# Mutating a minibinder against the HigA antidote protein

The target is a bacterial addiction module antidote protein of the HigA family.

Target sequence: MAKLLKNPHPGEILQEEFLEPLGLSQNALAQAIGVPANRINEIIRGRRGITADTDLRLARFFALSEGYWLRLQNVYDMMEARREVGKAIGKIKPFSASGSAADPPSAPAGRRLYA

Starting binder: MYEFEVELEEGVFKLEADEKNFSPIIAEIKGVELTEELVEKIAEKAKEKLEKEFKKGYKKLPILLIVADEKGNAYVIEIKEIKIN

A model of the two together, with the target as the first chain:
Amino acid sequence: MAKLLKNPHPGEILQEEFLEPLGLSQNALAQAIGVPANRINEIIRGRRGITADTDLRLARFFALSEGYWLRLQNVYDMMEARREVGKAIGKIKPFSASGSAADPPSAPAGRRLYA
Amino acid sequence: MYEFEVELEEGVFKLEADEKNFSPIIAEIKGVELTEELVEKIAEKAKEKLEKEFKKGYKKLPILLIVADEKGNAYVIEIKEIKIN
Repeated sequence: MAKLLKNPHPGEILQEEFLEPLGLSQNALAQAIGVPANRINEIIRGRRGITADTDLRLARFFALSEGYWLRLQNVYDMMEARREVGKAIGKIKPFSASGSAADPPSAPAGRRLYA
Repeated sequence: MYEFEVELEEGVFKLEADEKNFSPIIAEIKGVELTEELVEKIAEKAKEKLEKEFKKGYKKLPILLIVADEKGNAYVIEIKEIKIN
């Protein structure tokens, strides 16, 4: 297997899994996709997230699906948020449009047996 | 999305992969502890599944497995050395 990354920012993935193996510098990447080199540097350092604009440019350059980098960013953001606000989220009661249980409920924890 | 499962002693895990690149592959786990060992086991089983699917040299870009739990922990690992027949 390969190097295992714990809770990586998408910039770490870009550097470790794309730039380094391909021998591609940050400056060369920035020039190729038409963005300031500082943007790439901040992304790789984990100081800047990958936006839709940057995702589209990277996906085009690397021949990936559009949204590839946004999915990685989303995982990172969700994991960070769960660590920071998980307790508060547990206090939020889910909205029920019916209110009176007109829907036959799935059990909480989603009786996965019917999958 | 392409979905498949891997079976381990620790349980059955559902993986979701991008159809175009088979990467990233995302597994959200519940009810077991997320450890480096578990991630490596999932990756090895995913590799076996991918070897059955790969008929042609799809090695242009890395295939990444992401395993995440409900507590905000995640690991990312590249699945390497996929045998292509």

All structures and binding outcomes here come from computation, and none has been measured.

## E40K and A68K

The binder's E40, in helix 1, rests against target L4, and A68, in strand 4, against target M79. With lysine at both, the variant is inferior by the score to the starting design, our first baseline. Both contacts persist, so they don't explain the decline.

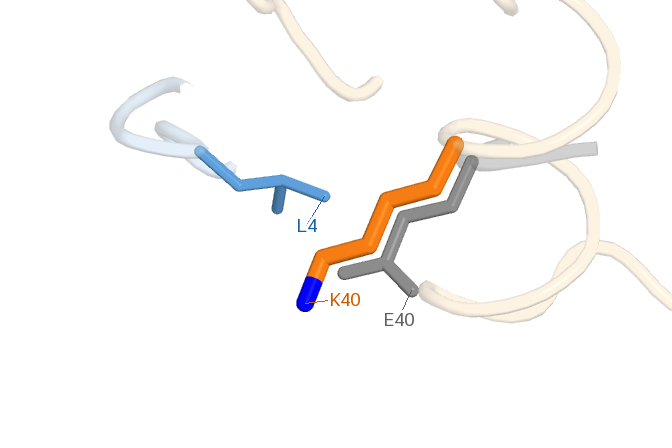
E40K beside target L4, with the old side chain gray, the new one orange and target residues blue. Only one of the repeated predictions is pictured each time, with dashes for its possible hydrogen bonds; only those that persist from model to model count as bonds in the text.

## P24L and Y75A

P24 in strand 3 touches target Y68 and L72, while Y75 in strand 5 lies against target L4 and K6. The variant scores as inferior. Leucine keeps proline's partners, but alanine only grazes target L4, and hydrogen bonds from the binder's N21 and S23 rearrange or vanish. Either mutation could be responsible.

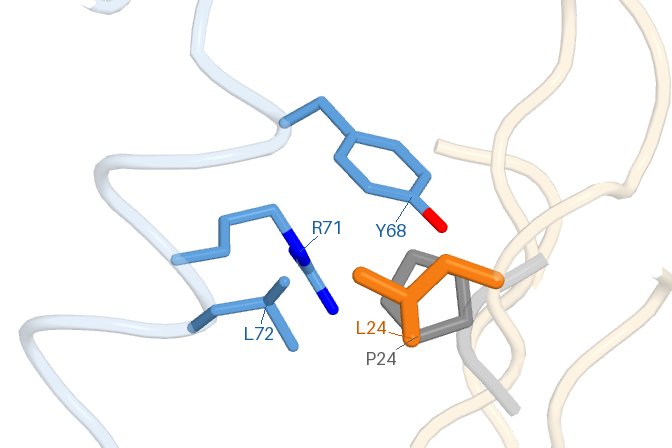
P24L with target Y68, R71 and L72.

## K20D and L64F

The binder's loop residue K20 meets target S65, and its L64, in strand 4, meets target E17. By the score, this pair is inferior. Phenylalanine reaches target I13 and F18 as well as E17, while the shorter aspartate hardly reaches S65. The extra packing may be a poor fit, or may fail to repay that loss.

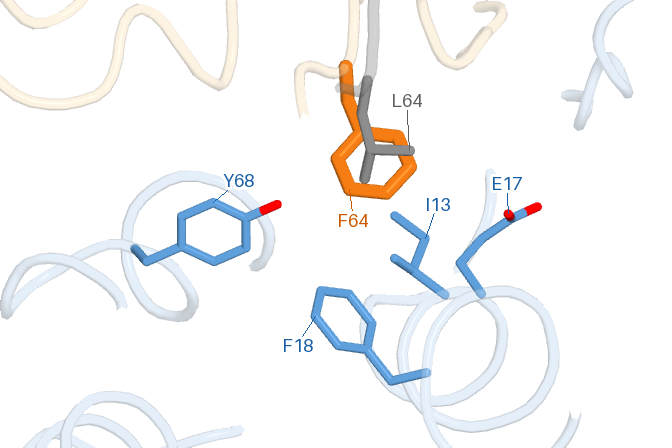
L64F among target I13, E17, F18 and Y68.

## P24I and E78M

These mutations replace the proline on target Y68 and L72 and a strand 5 glutamate near the like-charged target E17. The result is far inferior to the baseline. Methionine packs against E17, isoleucine trades target L72 for R71, and hydrogen bonds from binder N21 and S23 disappear. That disturbance may outweigh any relief of repulsion.

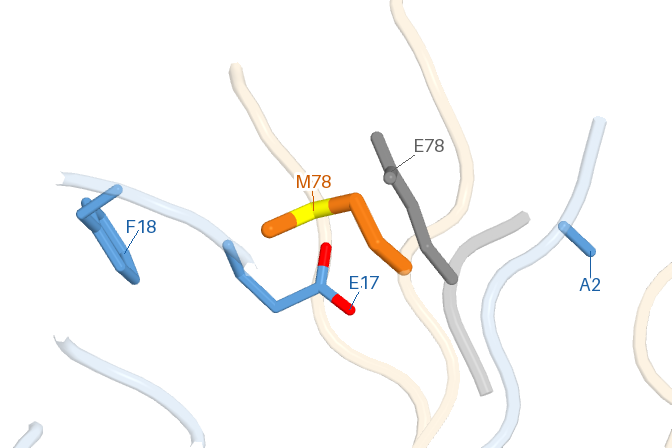
E78M with target A2, E17 and F18.

## V39M and G72W

V39 in helix 1 contacts target L4, and G72 in strand 5 just brushes target N7, M79, R82 and R83. Enlarging both gives a greatly inferior score. Methionine retains L4, and tryptophan covers M79 and R82, with a backbone hydrogen bond to R83. However, binder V76 loses target I13, suggesting that added bulk unsettles the strand.

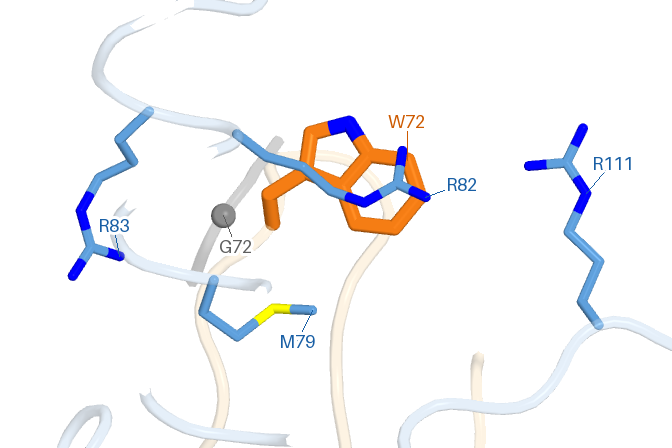
G72W near target M79, R82, R83 and R111.

## N73K and E78L

In strand 5, N73 skims target N7, M79 and R83, and E78 faces target E17. The score marks this variant as inferior. Lysine only brushes M79. Leucine packs against E17 and pairs its backbone with target K3, while binder L64 loses E17. Removing the like charge is not sufficient in this combination.

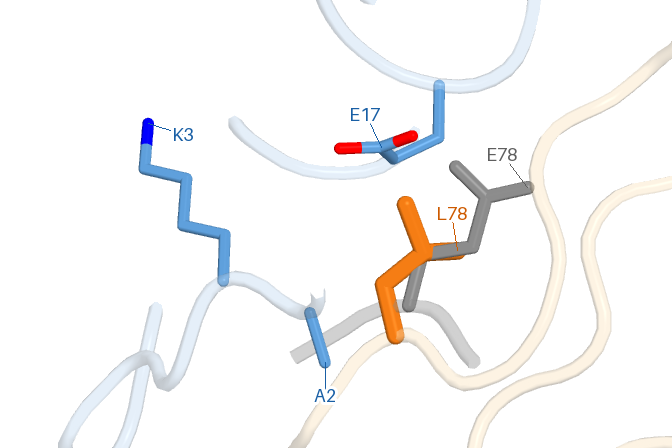
E78L beside target A2, K3 and E17.

## D69E and I77P

The backbone of D69, in strand 4, hydrogen-bonds to target R82, and I77, in strand 5, sits on target M1 and L4. This variant is inferior by the score. The binder shifts, the R82 bond goes, and proline finds no lasting partner. Lacking an amide hydrogen, proline probably distorts the strand.

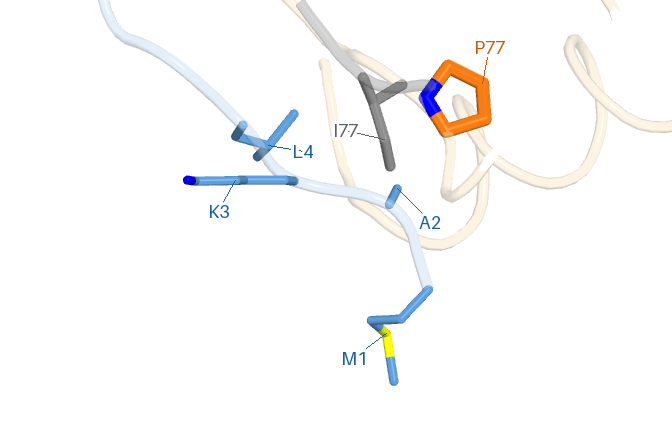
I77P with target M1, A2, K3 and L4.

## L61D and Y75A

The binder's loop residue L61 nestles against target F18, F62 and L64, and its Y75 against target L4 and K6. The variant scores about level with the baseline, which stays. In a shifted pose, aspartate hydrogen-bonds to target S65 and touches target Y68, while alanine keeps L4. New polar contacts seem to offset those lost.

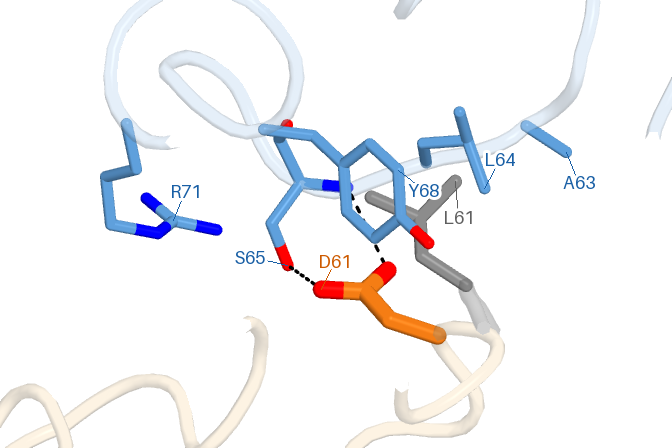
L61D with target A63, L64, S65, Y68 and R71, the old binder overlaid on the new pose.

## L64H and Y75V

Here the binder's L64, touching target E17, changes along with Y75, touching target L4 and K6. The score is far inferior. No reliable pose emerges, so there are no contacts to explain why.

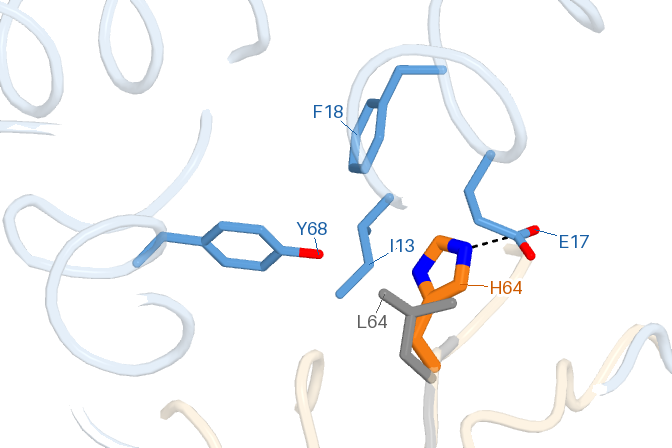
L64H with target I13, E17, F18 and Y68.

## E44K and L64F

E44 in helix 1 leans on target M1, and binder L64 on target E17. Together the mutations prove far inferior by the score. Lysine makes no stable contact. Phenylalanine again reaches target I13, E17 and F18, but binder L61 and P62 each lose a partner, so the ring may crowd its neighbours.

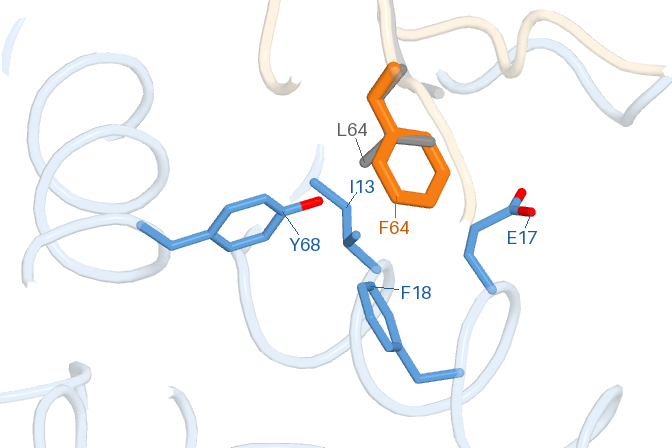
L64F against target I13, E17, F18 and Y68.

## A74E and K80V

A74 in strand 5 pairs its backbone with target N7 and touches target M79, while loop residue K80 touches target A2. This variant is greatly inferior to the baseline. It cannot be placed with confidence, possibly because glutamate brings bulk and charge into a snug site.

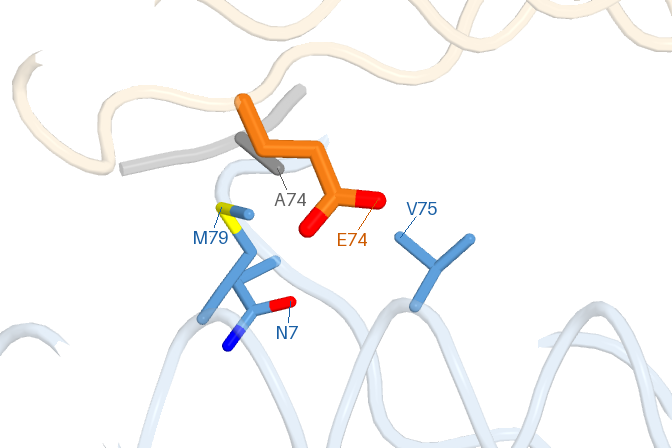
A74E with target N7, V75 and M79.

## E78N and E81D

E78 sits near the negative target E17, and loop residue E81 has no consistent partner. The variant is superior by the score and becomes the baseline. Asparagine hydrogen-bonds to E17, plausibly turning repulsion into attraction. Aspartate touches target A2, though it brings its own charge near E17, and binder N21 gains a bond to the target A63 backbone. Neither mutation can be credited alone.

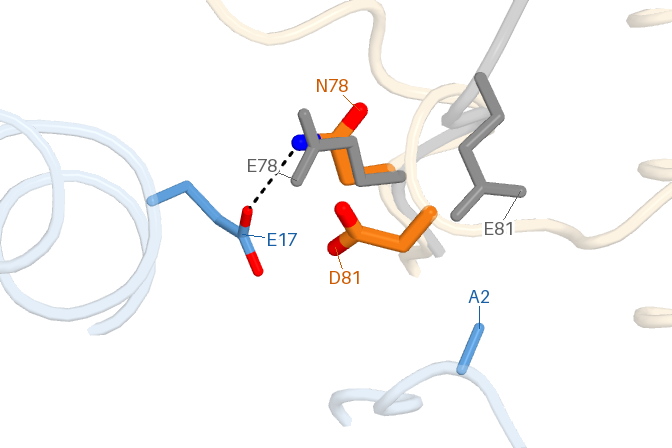
E78N and E81D beside target A2 and E17.

## K20H and G72N

In this baseline, K20 touches target S65 and the G72 backbone hydrogen-bonds to target R83. Mutating both yields an inferior score. Asparagine contacts target M78, M79 and R82 without the R83 bond, histidine disengages, and binder N21 loses its contacts. Loosening that loop is a likely cost.

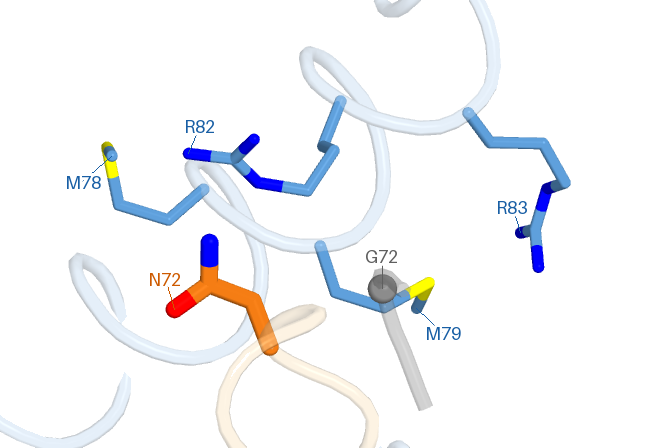
G72N among target M78, M79, R82 and R83.

## N21D and K60G

Loop residue N21 bonds to the backbone of target A63 and S65 and touches target L64, whereas K60, in another loop, has no regular contact. The score is essentially unchanged, and neither mutation is kept. Aspartate exchanges the A63 bond for a second to S65, perhaps an even trade, although binder L61 leaves target F18 and F62.

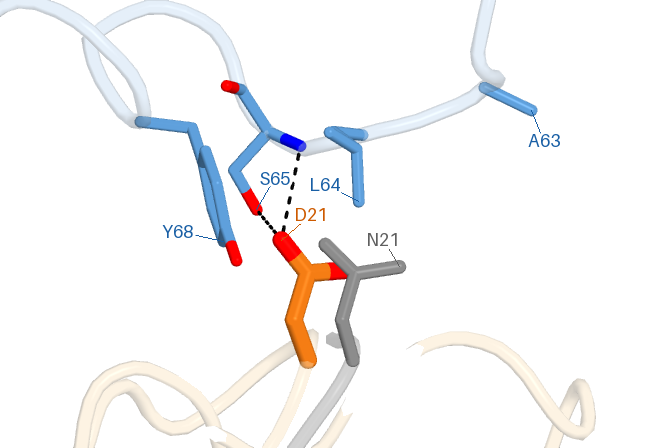
N21D with target A63, L64, S65 and Y68.

## P24L and I66V

P24 now rests on target Y68 and R71, and I66, in strand 4, on target V75. By the score this variant is superior, and both mutations join the baseline. Leucine adds target L72 and valine keeps V75, although binder D18 and N21 give up polar contacts. The pair may fit this largely hydrophobic helical surface better. Since P24L was inferior alongside Y75A, context appears to matter.

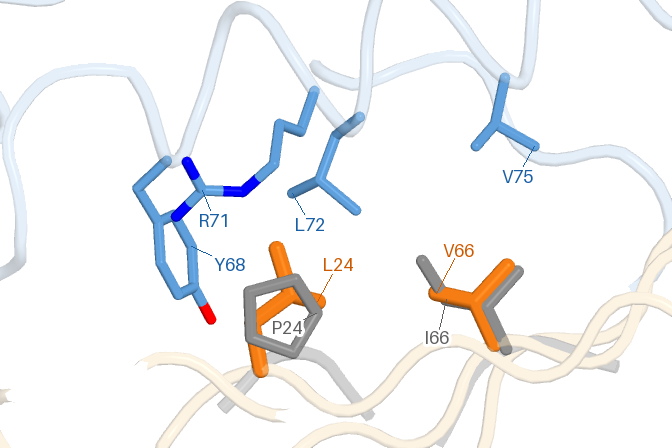
P24L and I66V with target Y68, R71, L72 and V75.

## G72Y and D81M

G72 bonds through its backbone to target R83, and D81 lies near target E17. The variant comes out far inferior by the score. Tyrosine meets target M78 and M79 but forfeits the R83 bond, and methionine finds no steady partner. Binder L24 and E40 also lose contacts, hinting again that bulk at 72 unseats other parts of the interface.

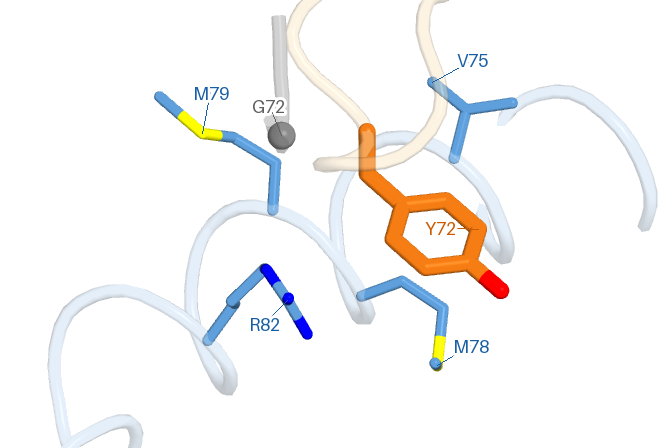
G72Y with target V75, M78, M79 and R82, the old binder overlaid on the new pose.

## S23A and L24Y

Loop residue S23 grazes target L64 and Y68, while binder L24 spans target Y68, R71 and L72. This pair scores as inferior. Both positions keep their partners and only binder E40 loses target M1, so the contacts offer little explanation.

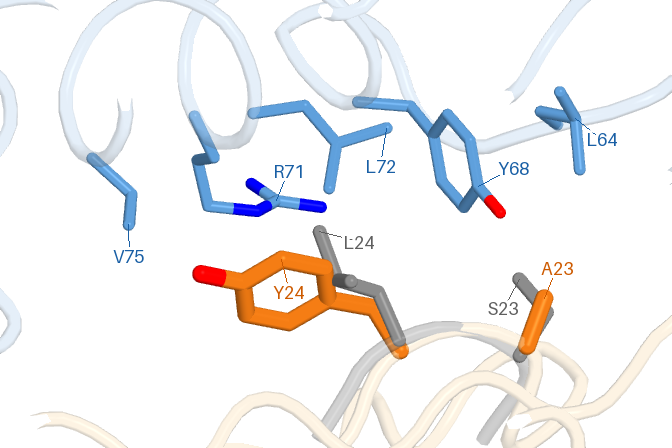
L24Y and S23A near target L64, Y68, R71, L72 and V75.

## V66I and N78S

V66 touches target V75, and N78 hydrogen-bonds to target E17. Despite the modest chemical changes, the score is far inferior. Isoleucine adds target L72 and serine still bonds to E17. Perhaps isoleucine crowds the surface it shares with binder L24, or the shorter serine bonds with poorer geometry.

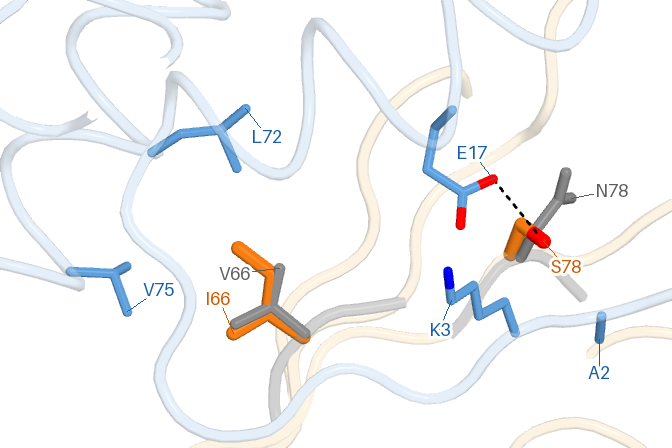
N78S and V66I with target A2, K3, E17, L72 and V75.

## The final design and what the predictions favor

The best design carries P24L, I66V, E78N and E81D. It is far superior to the start by the score, and its interface is predicted with confidence.

Final binder: MYEFEVELEEGVFKLEADEKNFSLIIAEIKGVELTEELVEKIAEKAKEKLEKEFKKGYKKLPILLVVADEKGNAYVINIKDIKIN

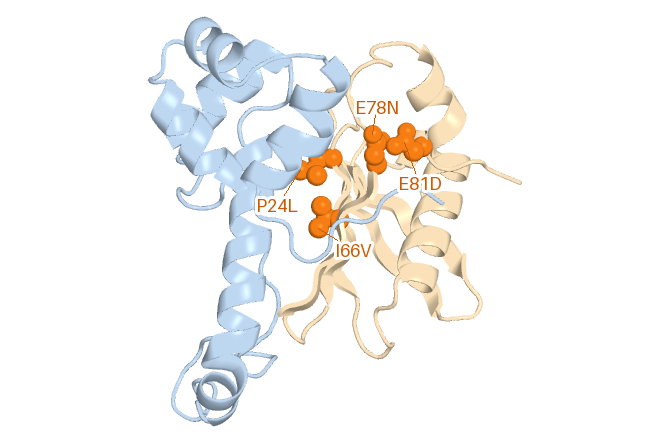
The final complex, with the target pale blue, the binder pale orange and the mutated side chains as orange spheres.

The predictions favor a binder whose strand 5 pairs with the target's N-terminal segment, A74 with target N7 and V76 with target L5. The binder's Y75, I77 and helix 1 gather around target L4. Against the target's helical stretch from Y68 to M79, modest aliphatic side chains are preferred: leucine at 24, valine at 66 and alanine at 68. Opposite target E17, the favored arrangement has a neutral hydrogen-bonding asparagine at 78, with aspartate at 81 and leucine at 64. The binder's polar D18 and N21 add hydrogen bonds to target S65 and A63.

Because mutations came in pairs, the warnings are tentative. The predictions disfavor replacing glycine at binder position 72, rings at 64, charge at 68 or 74, and proline at 77. Larger side chains often touch more of this target in variants that score as inferior, so fit appears to matter more than reach.